Interviewer: The target is a STAS domain-containing protein from the Bacteroidota/Chlorobiota group.

Target sequence: MMVSHQNAKAASIQLGTNVLGGADAVEFSTLVRELGDKGVTTLVIDMSNVQIMNSSGLGMLVASLSTMRKFGGTVKFAAVPEKVQTLLTMTHLNSVFQMYPTTQEALDSQ

Starting binder: PSEEEILIVNLIADIANALKEGGESPEEIKEELKEIIKIILDSLKKSGDDDEELIELLEKILKILNSDDDNYEDKFEDLIN

Computed backbone of the complex, before any changes:
């Protein structure tokens, strides 16, 4: 996972190739909380490298929305692969998250 | 049970596990799951082209989460059998 700060209130996290939960969920949750503690209120999840995601991986991302809400912020998705878009549609989470073709577009949408 | 219903039940269980790994208490987990489910329900009902069976499933999940039972995941599995 790679973190990039746009400014004091906006950051992005680029996910790896396989998003399957487990130990990655703990690392991800810690990172999201640290960003919120620093004042980040717009978090963009960049999925441009994602090839495999299961329900545990998606659950990890949904939990990040809950965390960001506690800091008065939100979570946006960028570069969502078609297989992940299908998963979001089948779970009816496609209406919960704002999605953008690129991380920069998600960051600019503020 | 439909593929969507099975997927949603499994997803809710996986969200609960993610929140637990993040250090949230059982009470906090139940409240977060309720919030997520309410968002999905609100979106489905506003669409006007809602899936009545899915709404019914999500409302049953809310009833389980409102109970004092901490083994709610076993009860979720019963919904899709």
């Amino acid at each position: 996972m790679m973190v990039s700060h746009q400014n004091a209130k906006a950051a992005s996290i680029q996910l790896g190739t396989n998003v399957l939960g487990g130990a990655d969920a703990v690392e991800f949750s810690t990172l999201v909380r640290e960003l919120g503690d620093k004042g980040v209120t717009t978090l963009v999840i960049d999925m441009s490298n994602v090839q495999i995601m299961n329900s545990s991986g998606l659950g990890m991302l949904v939990a990040s929305l809950s965390t960001m809400r506690k800091f008065g912020g939100t979570v946006k998705f960028a570069a969502v692969p078609e297989k992940v878009q299908t998963l979001l549609t089948m779970t009816h989470l496609n209406s919960v998250f704002q999605m953008y073709p690129t991380t920069q577009e998600a960051l600019d949408s503020q | 049970p439909s593929e969507e219903e099975i997927l949603i039940v499994n997803l809710i269980a996986d969200i609960a596990n993610a929140l637990k790994e993040g250090g949230e208490s059982p009470e906090e987990i139940k409240e977060e799951l309720k919030e997520i489910i309410k968002i999905i329900l609100d979106s489905l009902k506003k669409s006007g082209d809602d899936d009545e069976e899915l709404i019914e499933l999500l409302e049953k999940i809310l009833k389980i989460l409102n109970s004092d039972d901490d083994n709610y995941e076993d009860k979720f599995e019963d919904l899709i059998n």

All structures and binding outcomes here are computed, not measured.

Would L7->M + E32->R hurt how this binder sticks?

Designer: No, likely no real effect, so the start remains the running best. Binder M7 keeps target M90 but loses L87 and T91. Binder R32 trades a salt bridge with target K70 for like charges nearby, perhaps offset by a new hydrogen bond to T67.

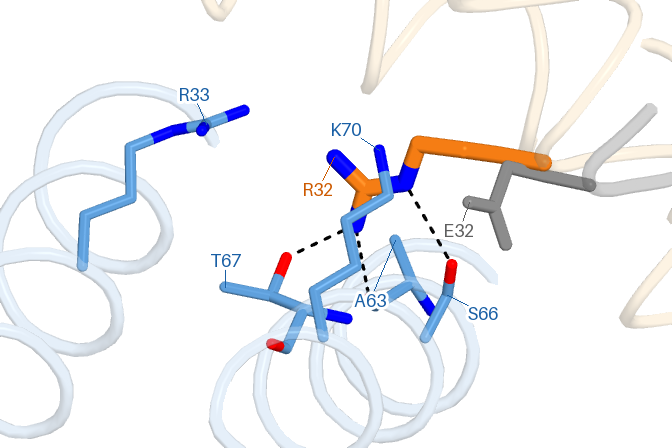
E32->R, old side chain gray and new orange, with target R33, A63, S66, T67 and K70 in blue. Each close-up shows one of several predicted models, with close polar atoms joined by dashes; only those that persist from model to model count as bonds in the text.

Interviewer: Would D14->E + E35->P strengthen the grip?

Designer: No, the predicted grip weakens. Binder D14 hydrogen-bonds to target S55 and S56, but the variant has no reliable placement to compare. Proline may disrupt the binder's second helix, though neither mutation is isolated.

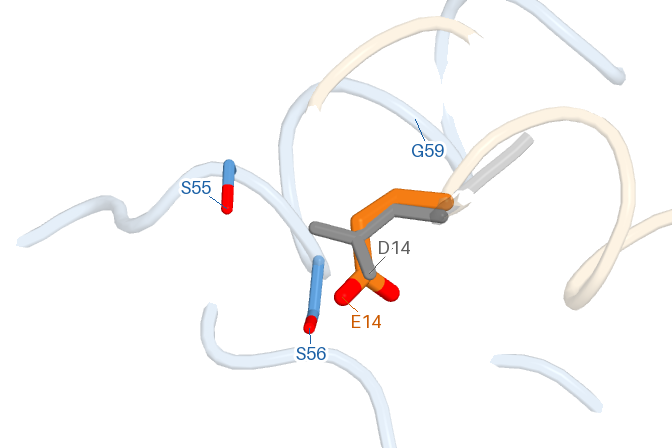
D14->E with target S55, S56 and G59.

Interviewer: Does I8->L + D14->Q + E21->D make a weaker binder?

Designer: No, predicted binding is about unchanged, and the start stays. Binder L8 still rests on target T91, and Q14 keeps a hydrogen bond to target S56. The shorter D21 only grazes target V26.

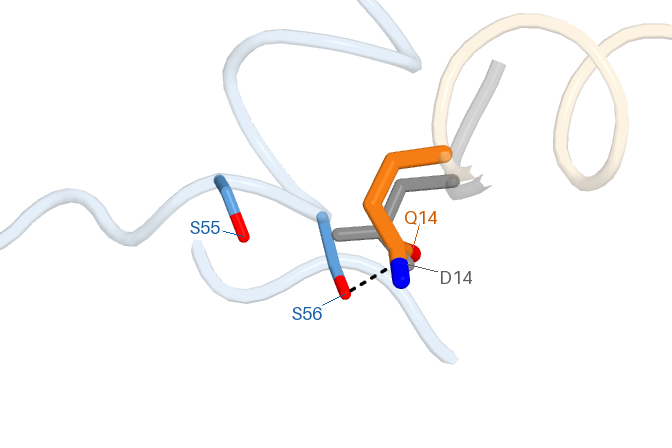
D14->Q with target S55 and S56.

Interviewer: What would you anticipate from N10->D + D14->S + L44->A?

Designer: A predicted improvement, and all three enter the running best. Binder S14 gives up the hydrogen bonds to target S55 and S56, while position 10 stays peripheral. As A44 retreats from target H92, binder S43 switches its hydrogen bond from target S95 to H92. Smaller side chains may let the helices settle better, but no single mutation can take the credit.

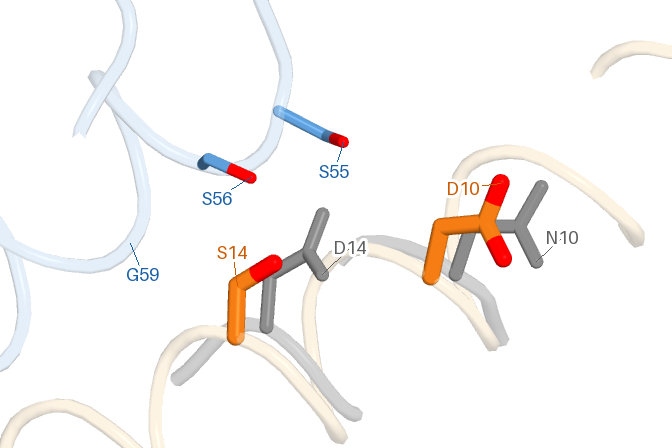
D14->S + N10->D with target S55, S56 and G59.

Interviewer: Does binding survive I8->S + S14->D + S43->A intact?

Designer: No, it is predicted to weaken sharply. Binder D14 regains its hydrogen bonds, but S8 largely lets go of target T91, and A43 cannot hydrogen-bond to target H92. Those losses may add to the cost of undoing serine at 14, if there is one.

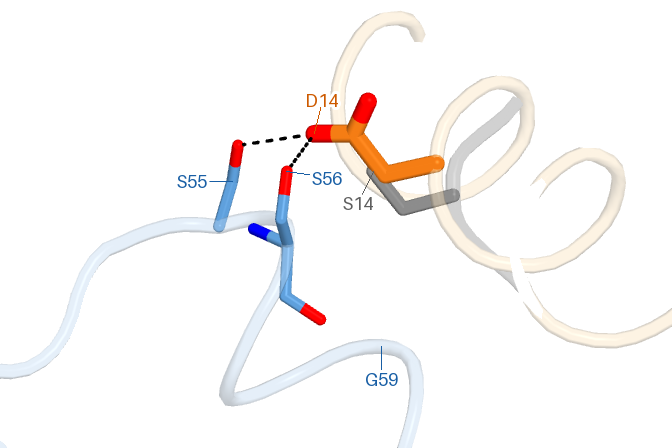
S14->D with target S55, S56 and G59.

Interviewer: Would L7->V + L11->Y hurt binding?

Designer: Yes, it's predicted to hurt badly, leaving no trustworthy bound structure. Binder L7 normally lies against target L87, M90 and T91, and L11 against target L58 and T91. Valine may be too short for this largely hydrophobic patch, or tyrosine too bulky.

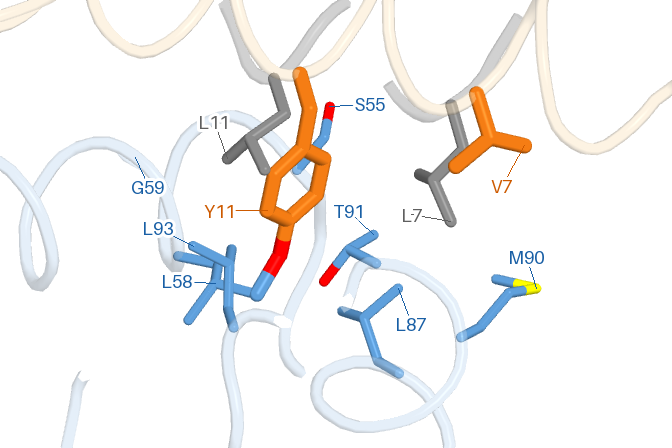
L11->Y + L7->V with target S55, L58, G59, L87, M90, T91 and L93.

Interviewer: Would I40->F + A44->R + S47->D tighten the grip?

Designer: No, the modelled grip weakens. Binder R44 hydrogen-bonds to the target's T91 backbone, and D47 to target H92 and S95. However, F40 loses target H92 and the binder shifts, pulling its L7 off target L87 and its L11 off T91. The new polar contacts apparently don't repay the lost packing.

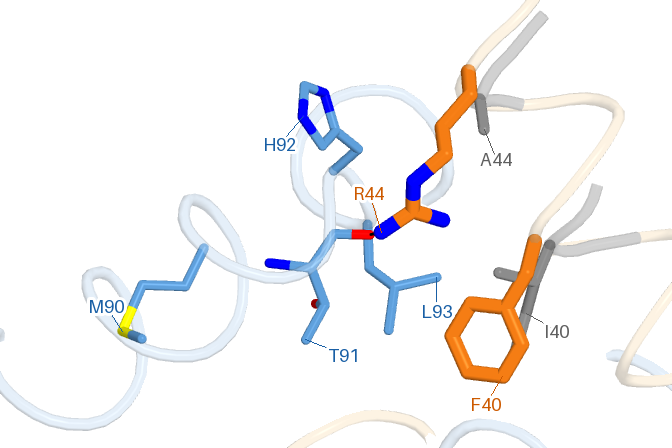
I40->F + A44->R with target M90, T91, H92 and L93, the old binder overlaid on the new pose.

Interviewer: Does E24->D + E32->F make a weaker binder?

Designer: No, a much stronger one by prediction, and both join the running best. Binder D24 preserves the salt bridge to target K70. F32 gives up a hydrogen bond to target S66 and lays its ring against both V62 and S66. Covering that valine is the likeliest benefit, though the mutations come together.

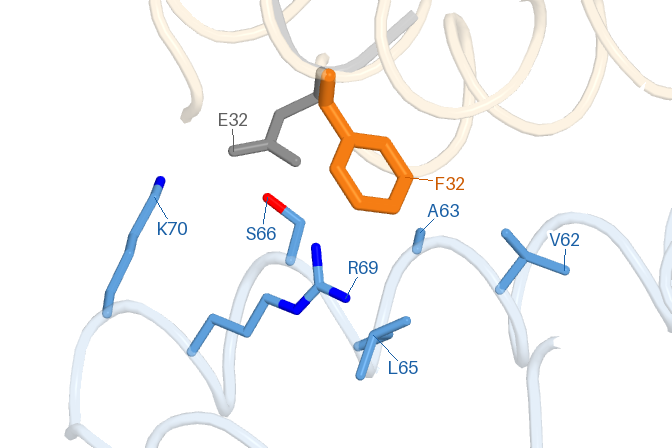
E32->F with target V62, A63, L65, S66, R69 and K70.

Interviewer: What do you expect from I8->H + I15->W + E28->A?

Designer: A large predicted decline. Binder H8 keeps target T91, and W15 adds target L93 to G59 and V62. Meanwhile binder L11 loses that same L93, so tryptophan may be crowding its neighbour. A28 also forfeits a salt bridge to target K70.

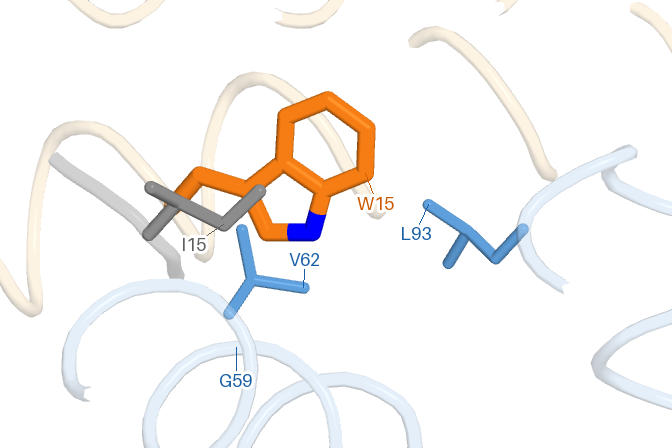
I15->W with target G59, V62 and L93.

Interviewer: Does binding come through E21->V + F32->Q intact?

Designer: No, it is expected to weaken. Binder V21 still meets target V26, but Q32 retains only target S66, losing V62. That supports the idea that position 32 benefits from a large hydrophobic side chain.

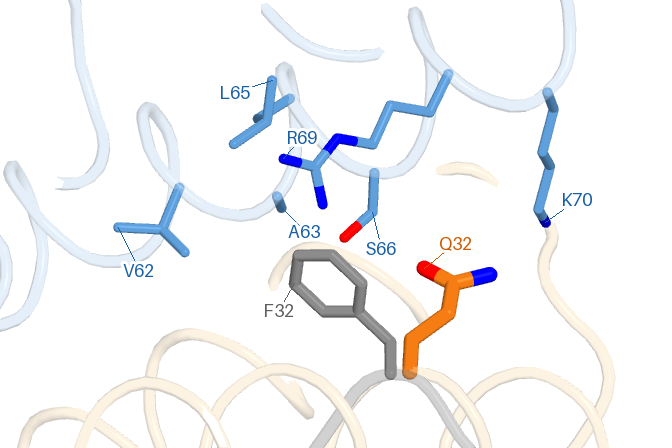
F32->Q with target V62, A63, L65, S66, R69 and K70.

Interviewer: Would E21->A + L57->M hurt how it sticks?

Designer: No, likely no real effect, and neither is kept. Binder A21 nearly loses target V26, suggesting that contact matters little. Position 57, in the binder's third helix, has no lasting target contact either way.

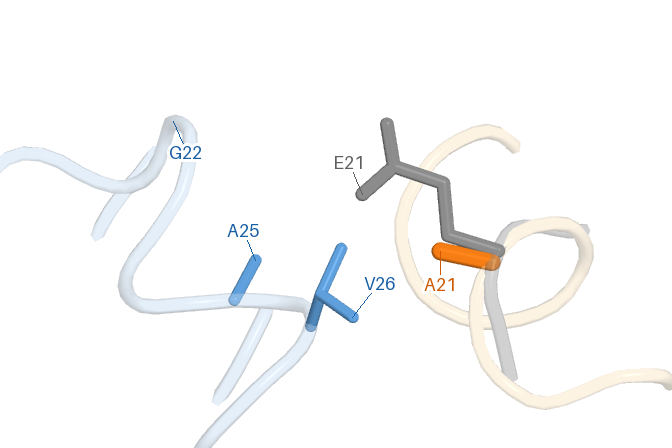
E21->A with target G22, A25 and V26.

Interviewer: Would I15->T + G22->L + E35->P strengthen binding?

Designer: No, predicted binding falls steeply. Binder T15 hydrogen-bonds to the target's G59 backbone but offers less hydrophobic surface, while L22 adds packing against target S29 and R33. P35 removes a salt bridge to target R69 and may distort the binder's helix. Both variants with this proline fare poorly, though it never appears alone.

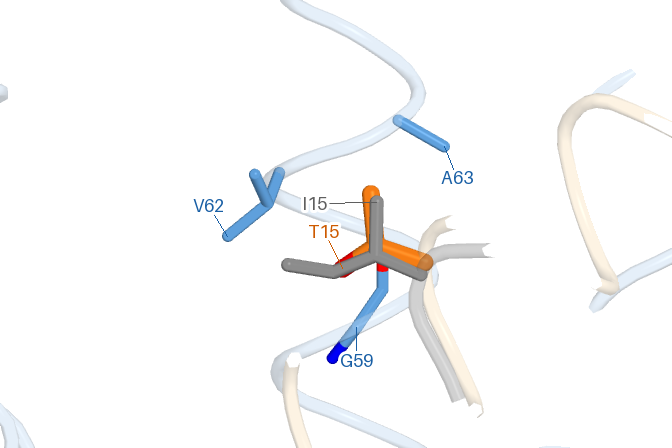
I15->T with target G59, V62 and A63.

Interviewer: Does A18->N + I40->M weaken the binder?

Designer: No, it should bind more strongly, and both enter the running best. Binder A18 only brushes the target, whereas N18 nestles against target M60 and A63. Binder M40 keeps target H92 and L93, and binder A44 now meets H92 too. Fuller packing plausibly explains the pair's gain.

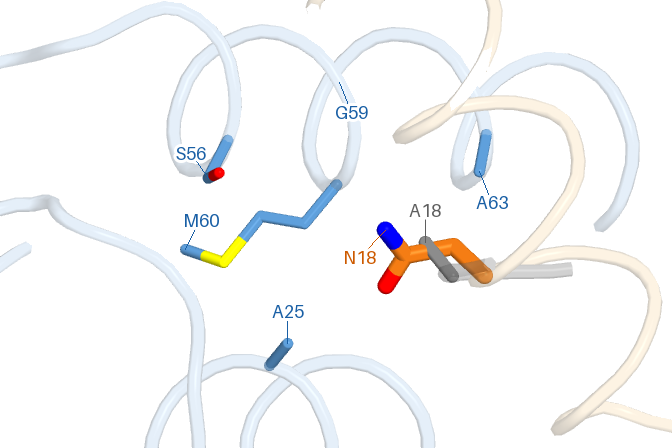
A18->N with target A25, S56, G59, M60 and A63.

Interviewer: What outcome would you anticipate for D10->F + D24->N?

Designer: Essentially no predicted change, so the running best stands. Even phenylalanine at binder position 10 hardly reaches target S55. N24 replaces the salt bridge to target K70 with a hydrogen bond, while binder E28 picks up a bridge to that lysine, perhaps compensating.

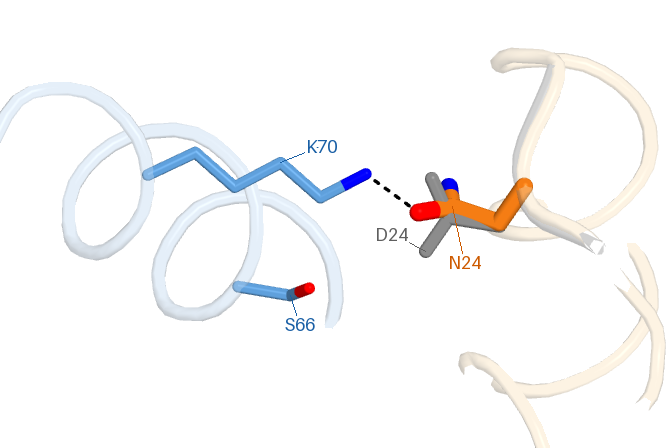
D24->N with target S66 and K70.

Interviewer: Does binding survive G22->Q + G48->P?

Designer: Yes, predicted binding holds, though neither is carried forward. Binder position 22 exchanges a backbone hydrogen bond with target R33 for a hydrogen bond with T67. Position 48, in a binder loop, makes no consistent contact before or after.

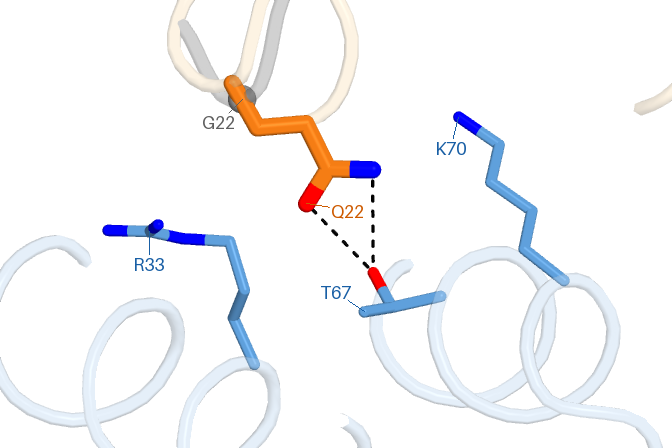
G22->Q with target R33, T67 and K70.

Interviewer: Would D10->S + L11->E hurt binding?

Designer: Yes, it's predicted to hurt. Binder position 10 remains marginal. E11 reaches target S55 and hydrogen-bonds to the G59 backbone, but loses T91. It also puts a charge against target L58 and L93, where shedding water is probably costly.

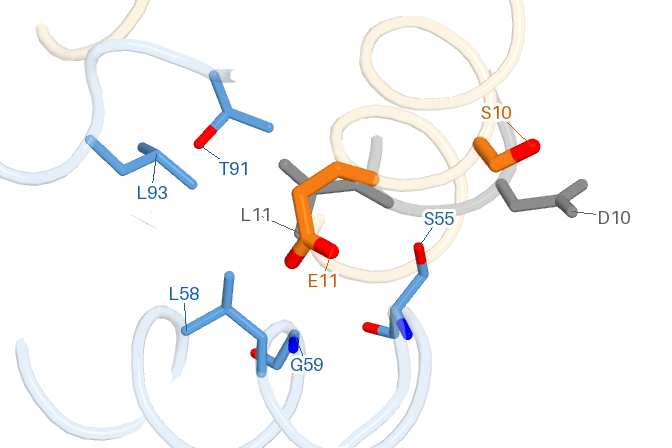
L11->E + D10->S with target S55, L58, G59, T91 and L93.

Interviewer: Which design comes out best overall?

Designer: The one carrying N10->D + D14->S + A18->N + E24->D + E32->F + I40->M + L44->A. It is predicted to bind far better than the start, with a confidently modelled interface.

Final binder: PSEEEILIVDLIASIANNLKEGGDSPEEIKEFLKEIIKIMLDSAKKSGDDDEELIELLEKILKILNSDDDNYEDKFEDLIN

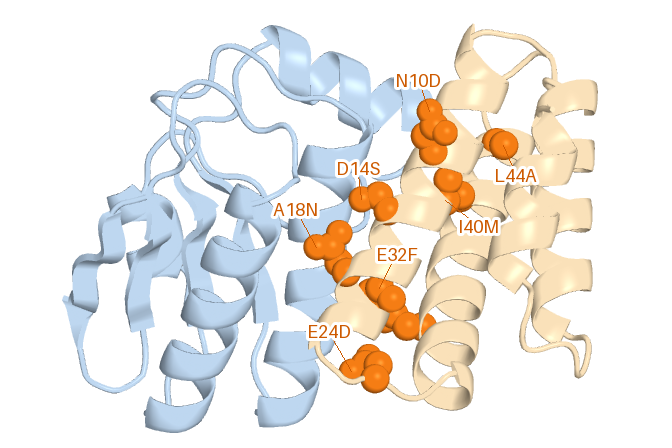
The final complex, target pale blue and binder pale orange, with side chains that differ from the start as orange spheres.

Interviewer: So what does this target want from a binder?

Designer: The predictions favor a fitted hydrophobic face across two helices. On the first, aliphatic L7, I8, L11 and I15 cover target L58, G59, V62, L87, T91 and L93. On the second, aromatic F32 covers target V62 and S66, while I36, I39 and M40 extend the packing over target V62, V96, H92 and L93.

Around that face, they favor small residues at binder positions 14 and 44, S43 hydrogen-bonding to target H92, and N18 against target M60 and A63, though these preferences come from combined mutations. Binder D24 and E35 pair with target K70 and R69, with neutral asparagine also tolerated at 24. Binder positions 10 and 21 look permissive.

The predictions argue against proline at binder position 35, charge or an aromatic ring at 11, tryptophan or threonine at 15, and gaining hydrogen bonds at the expense of hydrophobic packing.